Engineer: The surface this binder covers is a patch of strands, with adjoining loops, on a DUF6497 family protein from Alloyangia pacifica. The target sequence is: MTPGLATAQEESAVAVPSGMPVTFYEALAESATVQRFRFLAPQIGGAAPRSFDEVAADMQHLCDSFALPRVGQSGVIPELIVISFMAEPVDAGVMSPEIRQYFEAYSPRNGACVWEAF

The starting nanobody, numbered sequentially along its chain, is: EVQLVESGGGLVQAGGSLRLSCAASGFEAIDDLMTWYRQAPGKEREWVAAIRPDGSTRYADSVKGRFTISRDNSKNTVYLQMNSLKPEDTAVYYCNVVLLDLSNRLRKYWGQGTQVTVSS

Here is the predicted structure of the unmutated complex.
């Protein structure tokens, strides 16, 4: 097996309403019906971390403008799209409880991400 | 293992109040979302209110101004204060948690539900 970090797609910083730096990290299938899009957002960590409330609109924006177009291209529409932020890179499946992460879940409906918690 | 136990349901007259509790045990999470749902007979289950560890909240339009969600992180307990109850609030109320566990995996758990009946 080839271990290592997933190669981050070399997209410029992804613009979000808060203006904080956000970088796309990877998309992964959490299950057959749940797609998760992981982003690096260093400002949710550190000494003066941004709160969830400060960045909630960013996650909505990323679902609508980044994730939804990409799941539509696959031809298989998931039941849920999950947007997650991590303060530092975290390998999938590795225990890293000290790294701040936030997530939000949306249902894709009529070309938009709808918050339902599910 | 995670367990969610709802309590506080019952029969109440329209205009009255009830406070539901959801005691959560056995979970450790990087982040979570605790949500109250309800399901009336013959209707689809719908979310009512949600709260995060930092206290930020969301409410369905049908309950704004009447219901208040809160949590006590030291007891891992979420509350739903329901005021100005109406017959249309009659439903089984379920506690739900979605969490990102310490191994960076998404998990979801449901409680067993508690009945709320609002008489006219």
């Amino acid at each position: 097996m080839t271990p290592g970090l997933a190669t981050a797609q070399e997209e410029s910083a992804v613009a979000v309403p808060s203006g904080m730096p956000v970088t796309f990290y990877e998309a992964l299938a959490e299950s057959a019906t749940v797609q998760r899009f992981r982003f690096l957002a260093p400002q949710i960590g550190g000494a003066a971390p941004r709160s969830f409330d400060e960045v909630a609109a960013d996650m909505q924006h990323l679902c609508d403008s980044f994730a939804l177009p990409r799941v539509g291209q696959s031809g298989v529409i998931p039941e849920l799209i999950v947007i997650s932020f991590m303060a530092e890179p975290v390998d999938a499946g590795v225990m890293s409880p000290e790294i701040r992460q936030y997530f939000e879940a949306y249902s894709p409906r009529n070309g938009a991400c709808v918050w339902e918690a599910f | 293992e995670v367990q969610l136990v709802e309590s506080g349901g019952g029969l109440v007259q329209a205009g009255g109040s009830l406070r539901l509790s959801c005691a959560a045990s056995g979970f450790e999470a990087i982040d979570d979302l605790m949500t109250w749902y309800r399901q009336a007979p013959g209707k689809e289950r719908e979310w009512v209110a949600a709260i995060r560890p930092d206290g930020s909240t969301r409410y369905a339009d049908s309950v704004k101004g009447r219901f208040t969600i809160s949590r006590d992180n030291s007891k891992n307990t979420v509350y739903l204060q329901m005021n100005s109850l109406k017959p249309e609030d009659t439903a089984v109320y379920y506690c739900n948690v979605v969490l990102l566990d310490l191994s960076n995996r998404l998990r979801k758990y449901w409680g067993q539900g508690t009945q709320v009946t609002v008489s006219s």

Analyst: Every structure and outcome here is a model's prediction, not a measurement. Each round changes binder residues in the reference, the best design so far.

Engineer: Round one makes L99K, L100Q, S103G and N104S in CDR3. L100 rests on target Q101 and F103, N104 hydrogen-bonds to target R36, and the other two make glancing contact.

Analyst: Predicted affinity decreases sharply, and no reliable pose emerges. Losing hydrophobic bulk and the asparagine's bonds may both matter.

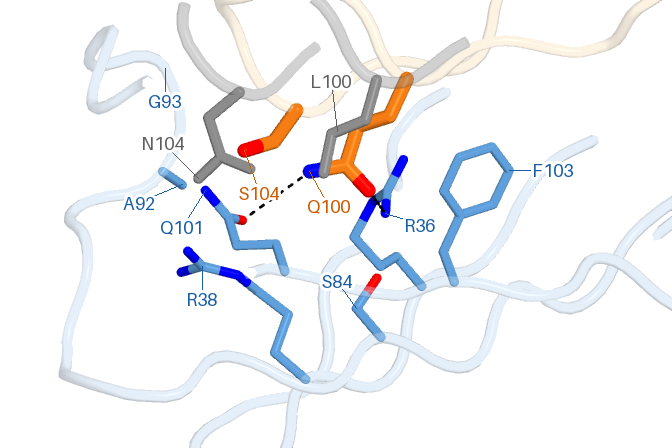
N104S and L100Q near target R36, Q101 and F103, with old side chains gray, new ones orange and target residues blue. The close-ups each come from a single predicted structure, whose polar contacts are dashed; the description keeps to bonds found in a majority of the models.

Engineer: What about S103F and L106F? S103 brushes the target's G93–M95 loop, and L106 lies on target E30, V82 and F103.

Analyst: The modelled interaction gets much stronger, making this the reference. Binder F103 sits against target G93 and M95, with a backbone hydrogen bond to G93. F106 additionally reaches target V34 and L80. The rings probably bury more nonpolar surface.

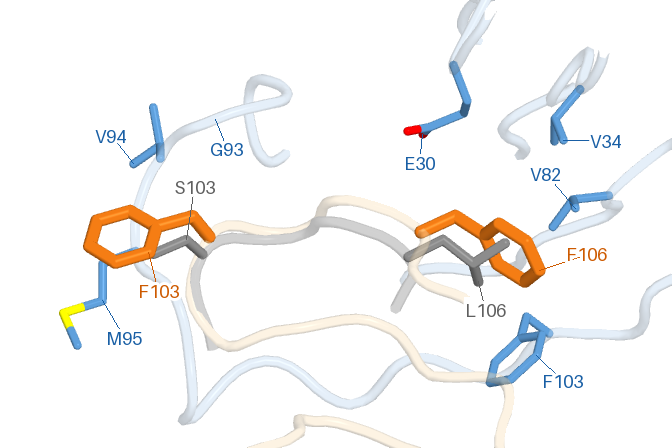
L106F and S103F beside target V34, V82, G93 and M95.

Engineer: Next come D32E and F103S. D32, in CDR1, grazes target F103, while binder F103 holds that loop.

Analyst: This is a far poorer predicted binder, with no dependable pose. Removing the ring is a plausible cause, though D32E could contribute.

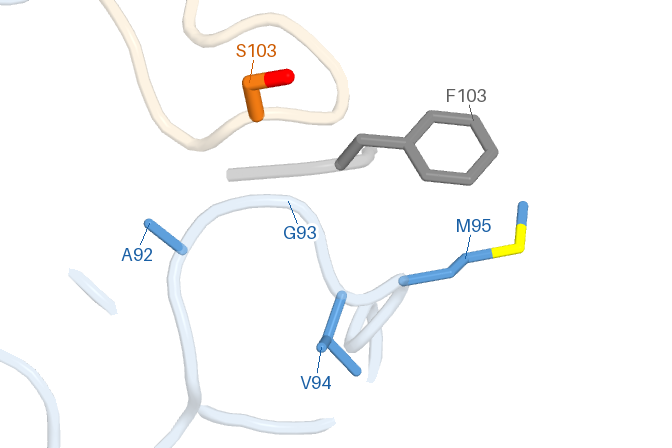
F103S overlaid on the earlier pose, near target G93 and M95.

Engineer: And D54H, L100I, L102F and K108R? D54, in CDR2, has no lasting contact. L100 touches target F103, L102 target M95 and S96, and K108 target F118.

Analyst: Predicted affinity increases, and all four carry forward. I100 stays on target F103, and H54 makes no regular contact. F102 keeps a backbone bond to target S96 and meets P97, while R108 forms a salt bridge with target E79 and touches L80. Rings stack well on proline, which may help, but no change is isolated.

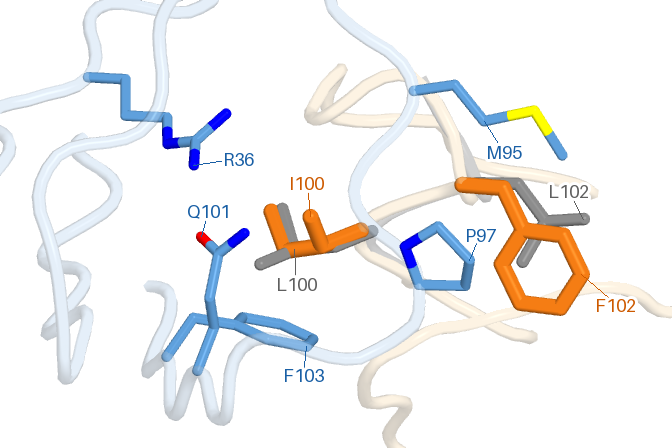
L102F and L100I near target M95, P97 and F103.

Engineer: Now L33F and N104I. L33 leans on target W115, and N104 hydrogen-bonds to target R36, V90, D91 and Q101.

Analyst: The pair is predicted to weaken binding greatly, leaving the pose uncertain. Isoleucine has no side-chain hydrogen bonds to offer, a likely cost.

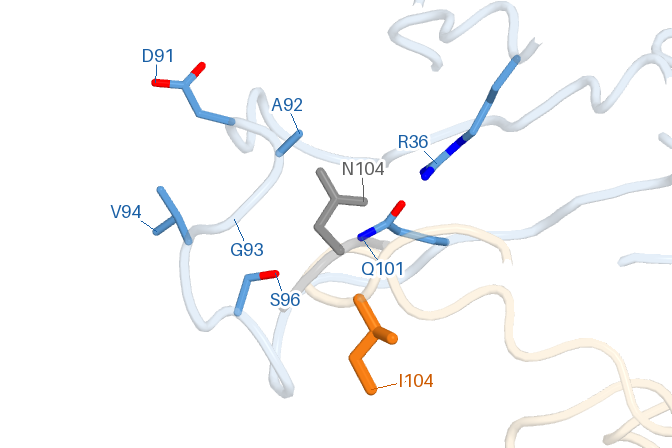
N104I overlaid on the earlier pose, near target R36, D91 and Q101.

Engineer: How do L99I, F102N, F103L and F106N fare? L99 skims target F103, and the three rings cover the target's loop and its V34, L80 and V82 patch.

Analyst: The variant is predicted to bind far more weakly, in a shifted pose. I99 has no consistent contact, and the other replacements only graze the target, suggesting these surfaces need bulky nonpolar partners.

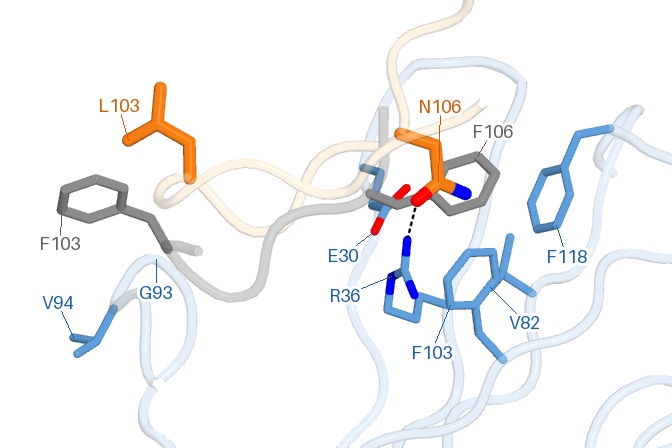
F106N and F103L near target E30, V82 and G93.

Engineer: Take V98K and I100W, both at positions touching target F103.

Analyst: The modelled interaction gets much weaker. K98 bonds to the backbone of target A117, and W100 spreads over target R36, V82 and S84. However, binder D31 and F102 lose hydrogen bonds, so the added bulk may displace its neighbours.

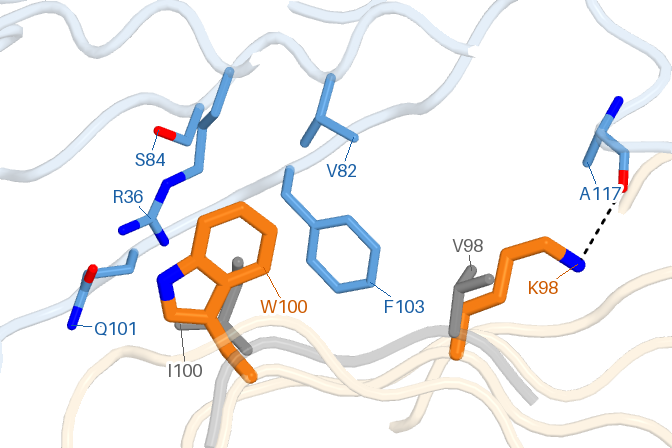
I100W and V98K near target R36, S84, F103 and A117.

Engineer: Suppose F103S and F106L restore the starting residues, replacing the rings on target M95 and around V82.

Analyst: Predicted affinity decreases. S103 keeps the backbone bond to target G93 but loses M95, and L106 misses target V34 and L80. That supports a packing role for the rings as a pair.

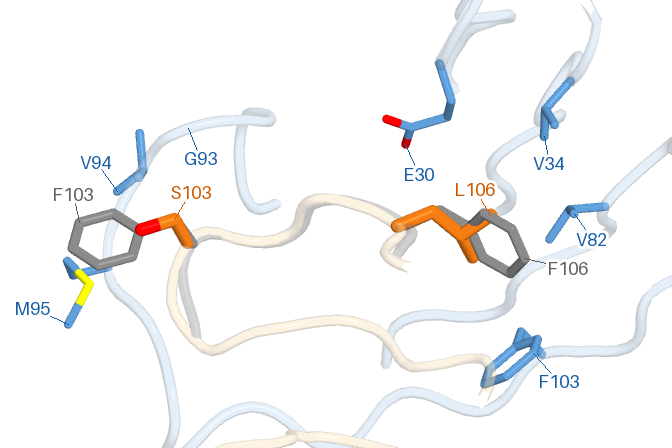
F106L and F103S beside target V34, V82, G93 and M95.

Engineer: What of R52K and F106R? R52, in CDR2, touches target F52, bonds to the backbone of target F103 and pairs with E104. F106 fills the hydrophobic patch.

Analyst: The result is a much poorer predicted binder. K52 loses the salt bridge despite keeping its charge. R106 gives up target V34, L80 and F103, so charge seems ill suited there.

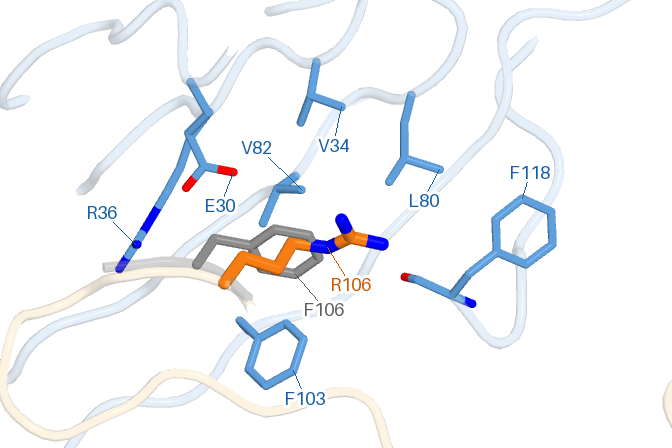
F106R near target V34, L80, V82 and F118.

Engineer: Then R52L and L99W, replacing that same arginine and the leucine skimming target F103?

Analyst: Predicted affinity drops steeply. L52 retains only target F52, W99 still makes scant contact, and binder D31 loses its hold on target F103. The missing polar bonds are the likely cost.

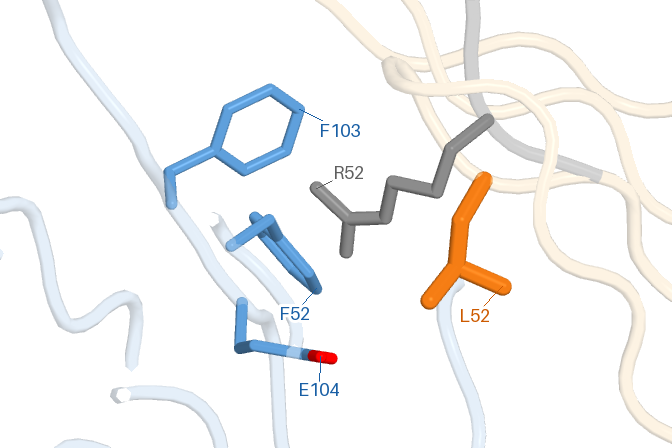
R52L beside target F52, F103 and E104.

Engineer: Consider D32E, P53G, V98A and R108L. D32 grazes target F103, P53 has no stable contact, V98 rests on target F103, and R108 meets target E79 and L80.

Analyst: This set is predicted to strengthen binding and becomes the reference. E32, G53 and A98 keep much the same contacts, while L108 trades the salt bridge for target F118. Framework Y37 and R45 gain hydrogen bonds to target E116 and F118. The binder may sit better against the target's tail, though credit cannot be divided.

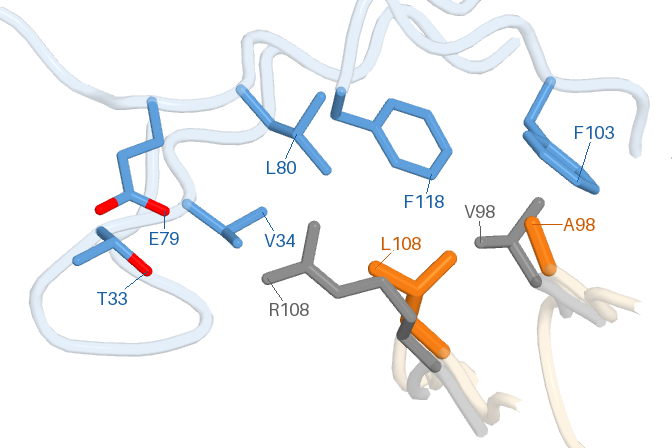
R108L and V98A near target E79, L80, F103 and F118.

Engineer: In CDR1, what about I30S and L33K? I30 lies on target P97 and Q101, and L33 on target W115 and E116.

Analyst: Binding is predicted to be far weaker. K33 gains a salt bridge to target E104 and bonds to the target's tail, but S30 loses contact and binder D31 leaves target Y102 and F103. The new bonds apparently cannot replace that packing.

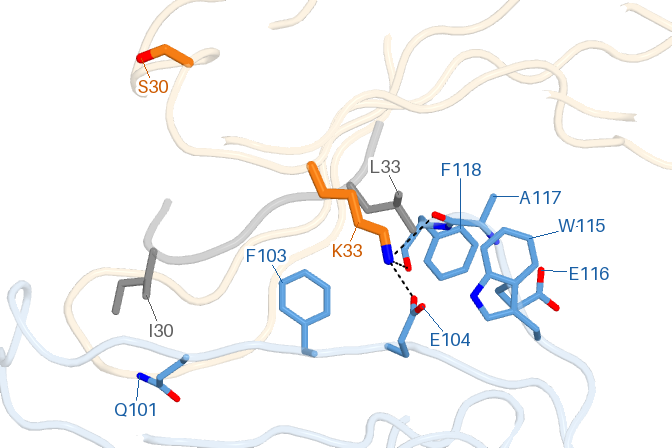
L33K and I30S near target Q101, E104, W115 and F118.

Engineer: Now L99P and N104R. L99 brushes target F103, and N104 bonds to target R36, D91 and Q101.

Analyst: Predicted affinity falls heavily, with no trustworthy pose. Arginine may be too long and too positive beside target R36, and proline could distort CDR3.

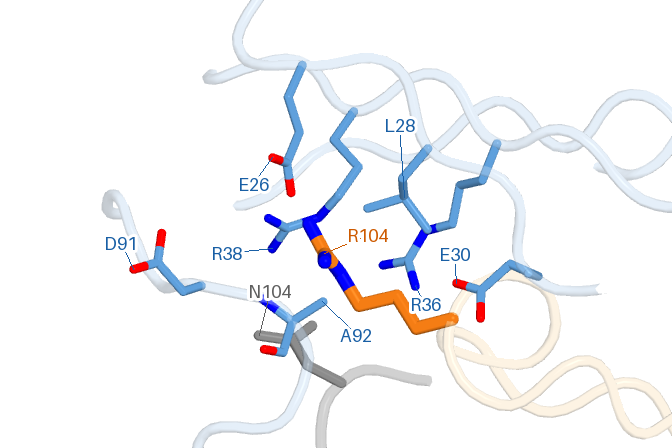
N104R overlaid on the earlier pose, near target R36, R38 and D91.

Engineer: And I100Y with R105Q? I100 nestles against target R36, Q101 and F103, while R105 grazes target E30 and R36.

Analyst: The modelled interaction weakens greatly. Y100 hydrogen-bonds to target R36 but leaves Q101, Q105 just brushes target E30, and CDR1 loses contacts. As with tryptophan, a large ring may crowd position 100.

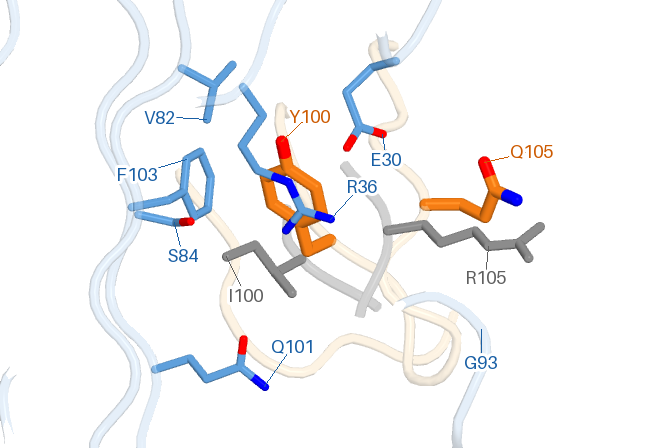
I100Y and R105Q near target E30, R36, V82 and F103.

Engineer: What follows from E32Q and I100G? E32 skims target F103, and I100 fills that same spot beside it.

Analyst: It is a far poorer predicted binder, without a credible pose. Glycine probably leaves a cavity and loosens the loop, though E32Q may share the blame.

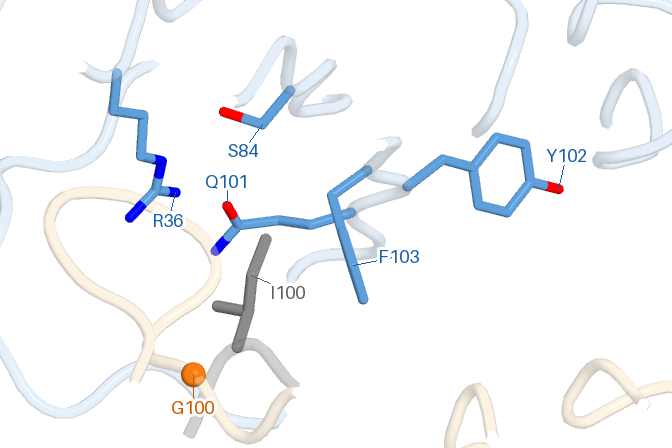
I100G overlaid on the earlier pose, near target R36, Q101 and F103.

Engineer: How about N104P and F106L, at the asparagine bonded to target R36 and the ring on V82?

Analyst: The design is predicted to bind much more weakly, and the pose moves. P104 only grazes target E30, and L106 ends up on target F118. Proline cannot donate hydrogen bonds, which probably helps unseat CDR3.

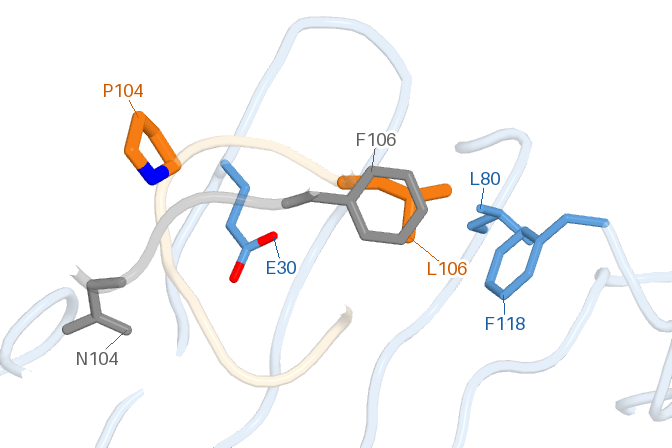
N104P and F106L near target E30, L80 and F118, with the old binder overlaid on the new pose.

Engineer: Which design is best overall?

Analyst: The round eleven reference, carrying D32E, P53G, D54H, V98A, L100I, L102F, S103F, L106F and K108L. Its predicted affinity is far above the start's, and its modelled interface is confident: EVQLVESGGGLVQAGGSLRLSCAASGFEAIDELMTWYRQAPGKEREWVAAIRGHGSTRYADSVKGRFTISRDNSKNTVYLQMNSLKPEDTAVYYCNVALIDFFNRFRLYWGQGTQVTVSS

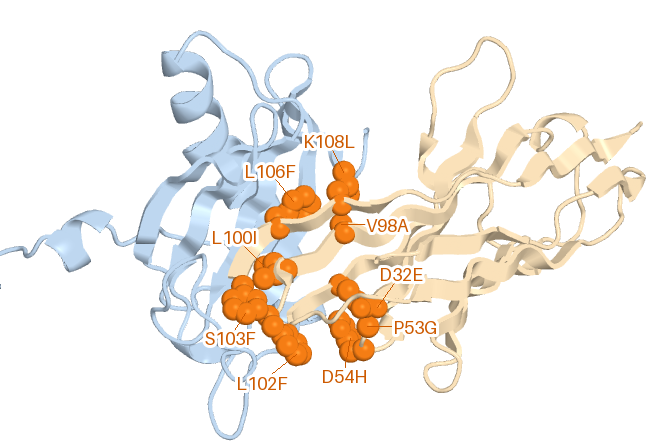
The whole final complex, target pale blue and binder pale orange, with side chains that differ from the start as orange spheres.

Engineer: So what does this target want from a binder?

Analyst: The predictions favor aromatic rings at binder positions 102 and 103 along the target's G93–P97 loop, and at 106 over target V34, L80 and V82. They favor a medium-sized hydrophobic residue at binder 100 against target F103, asparagine at 104 for target R36, D91 and Q101, and arginine at 52 for target E104. Binder I30 and L33 supply nonpolar packing, D31 bonds to the backbone of target F103, and Y37, W47 and L108 cover the target's W115–F118 tail.

Since the changes come in groups, these preferences are inferences. They argue against replacing binder N104 or R52, putting glycine or large rings at 100, placing polar residues at 106, or giving up packing to gain a salt bridge.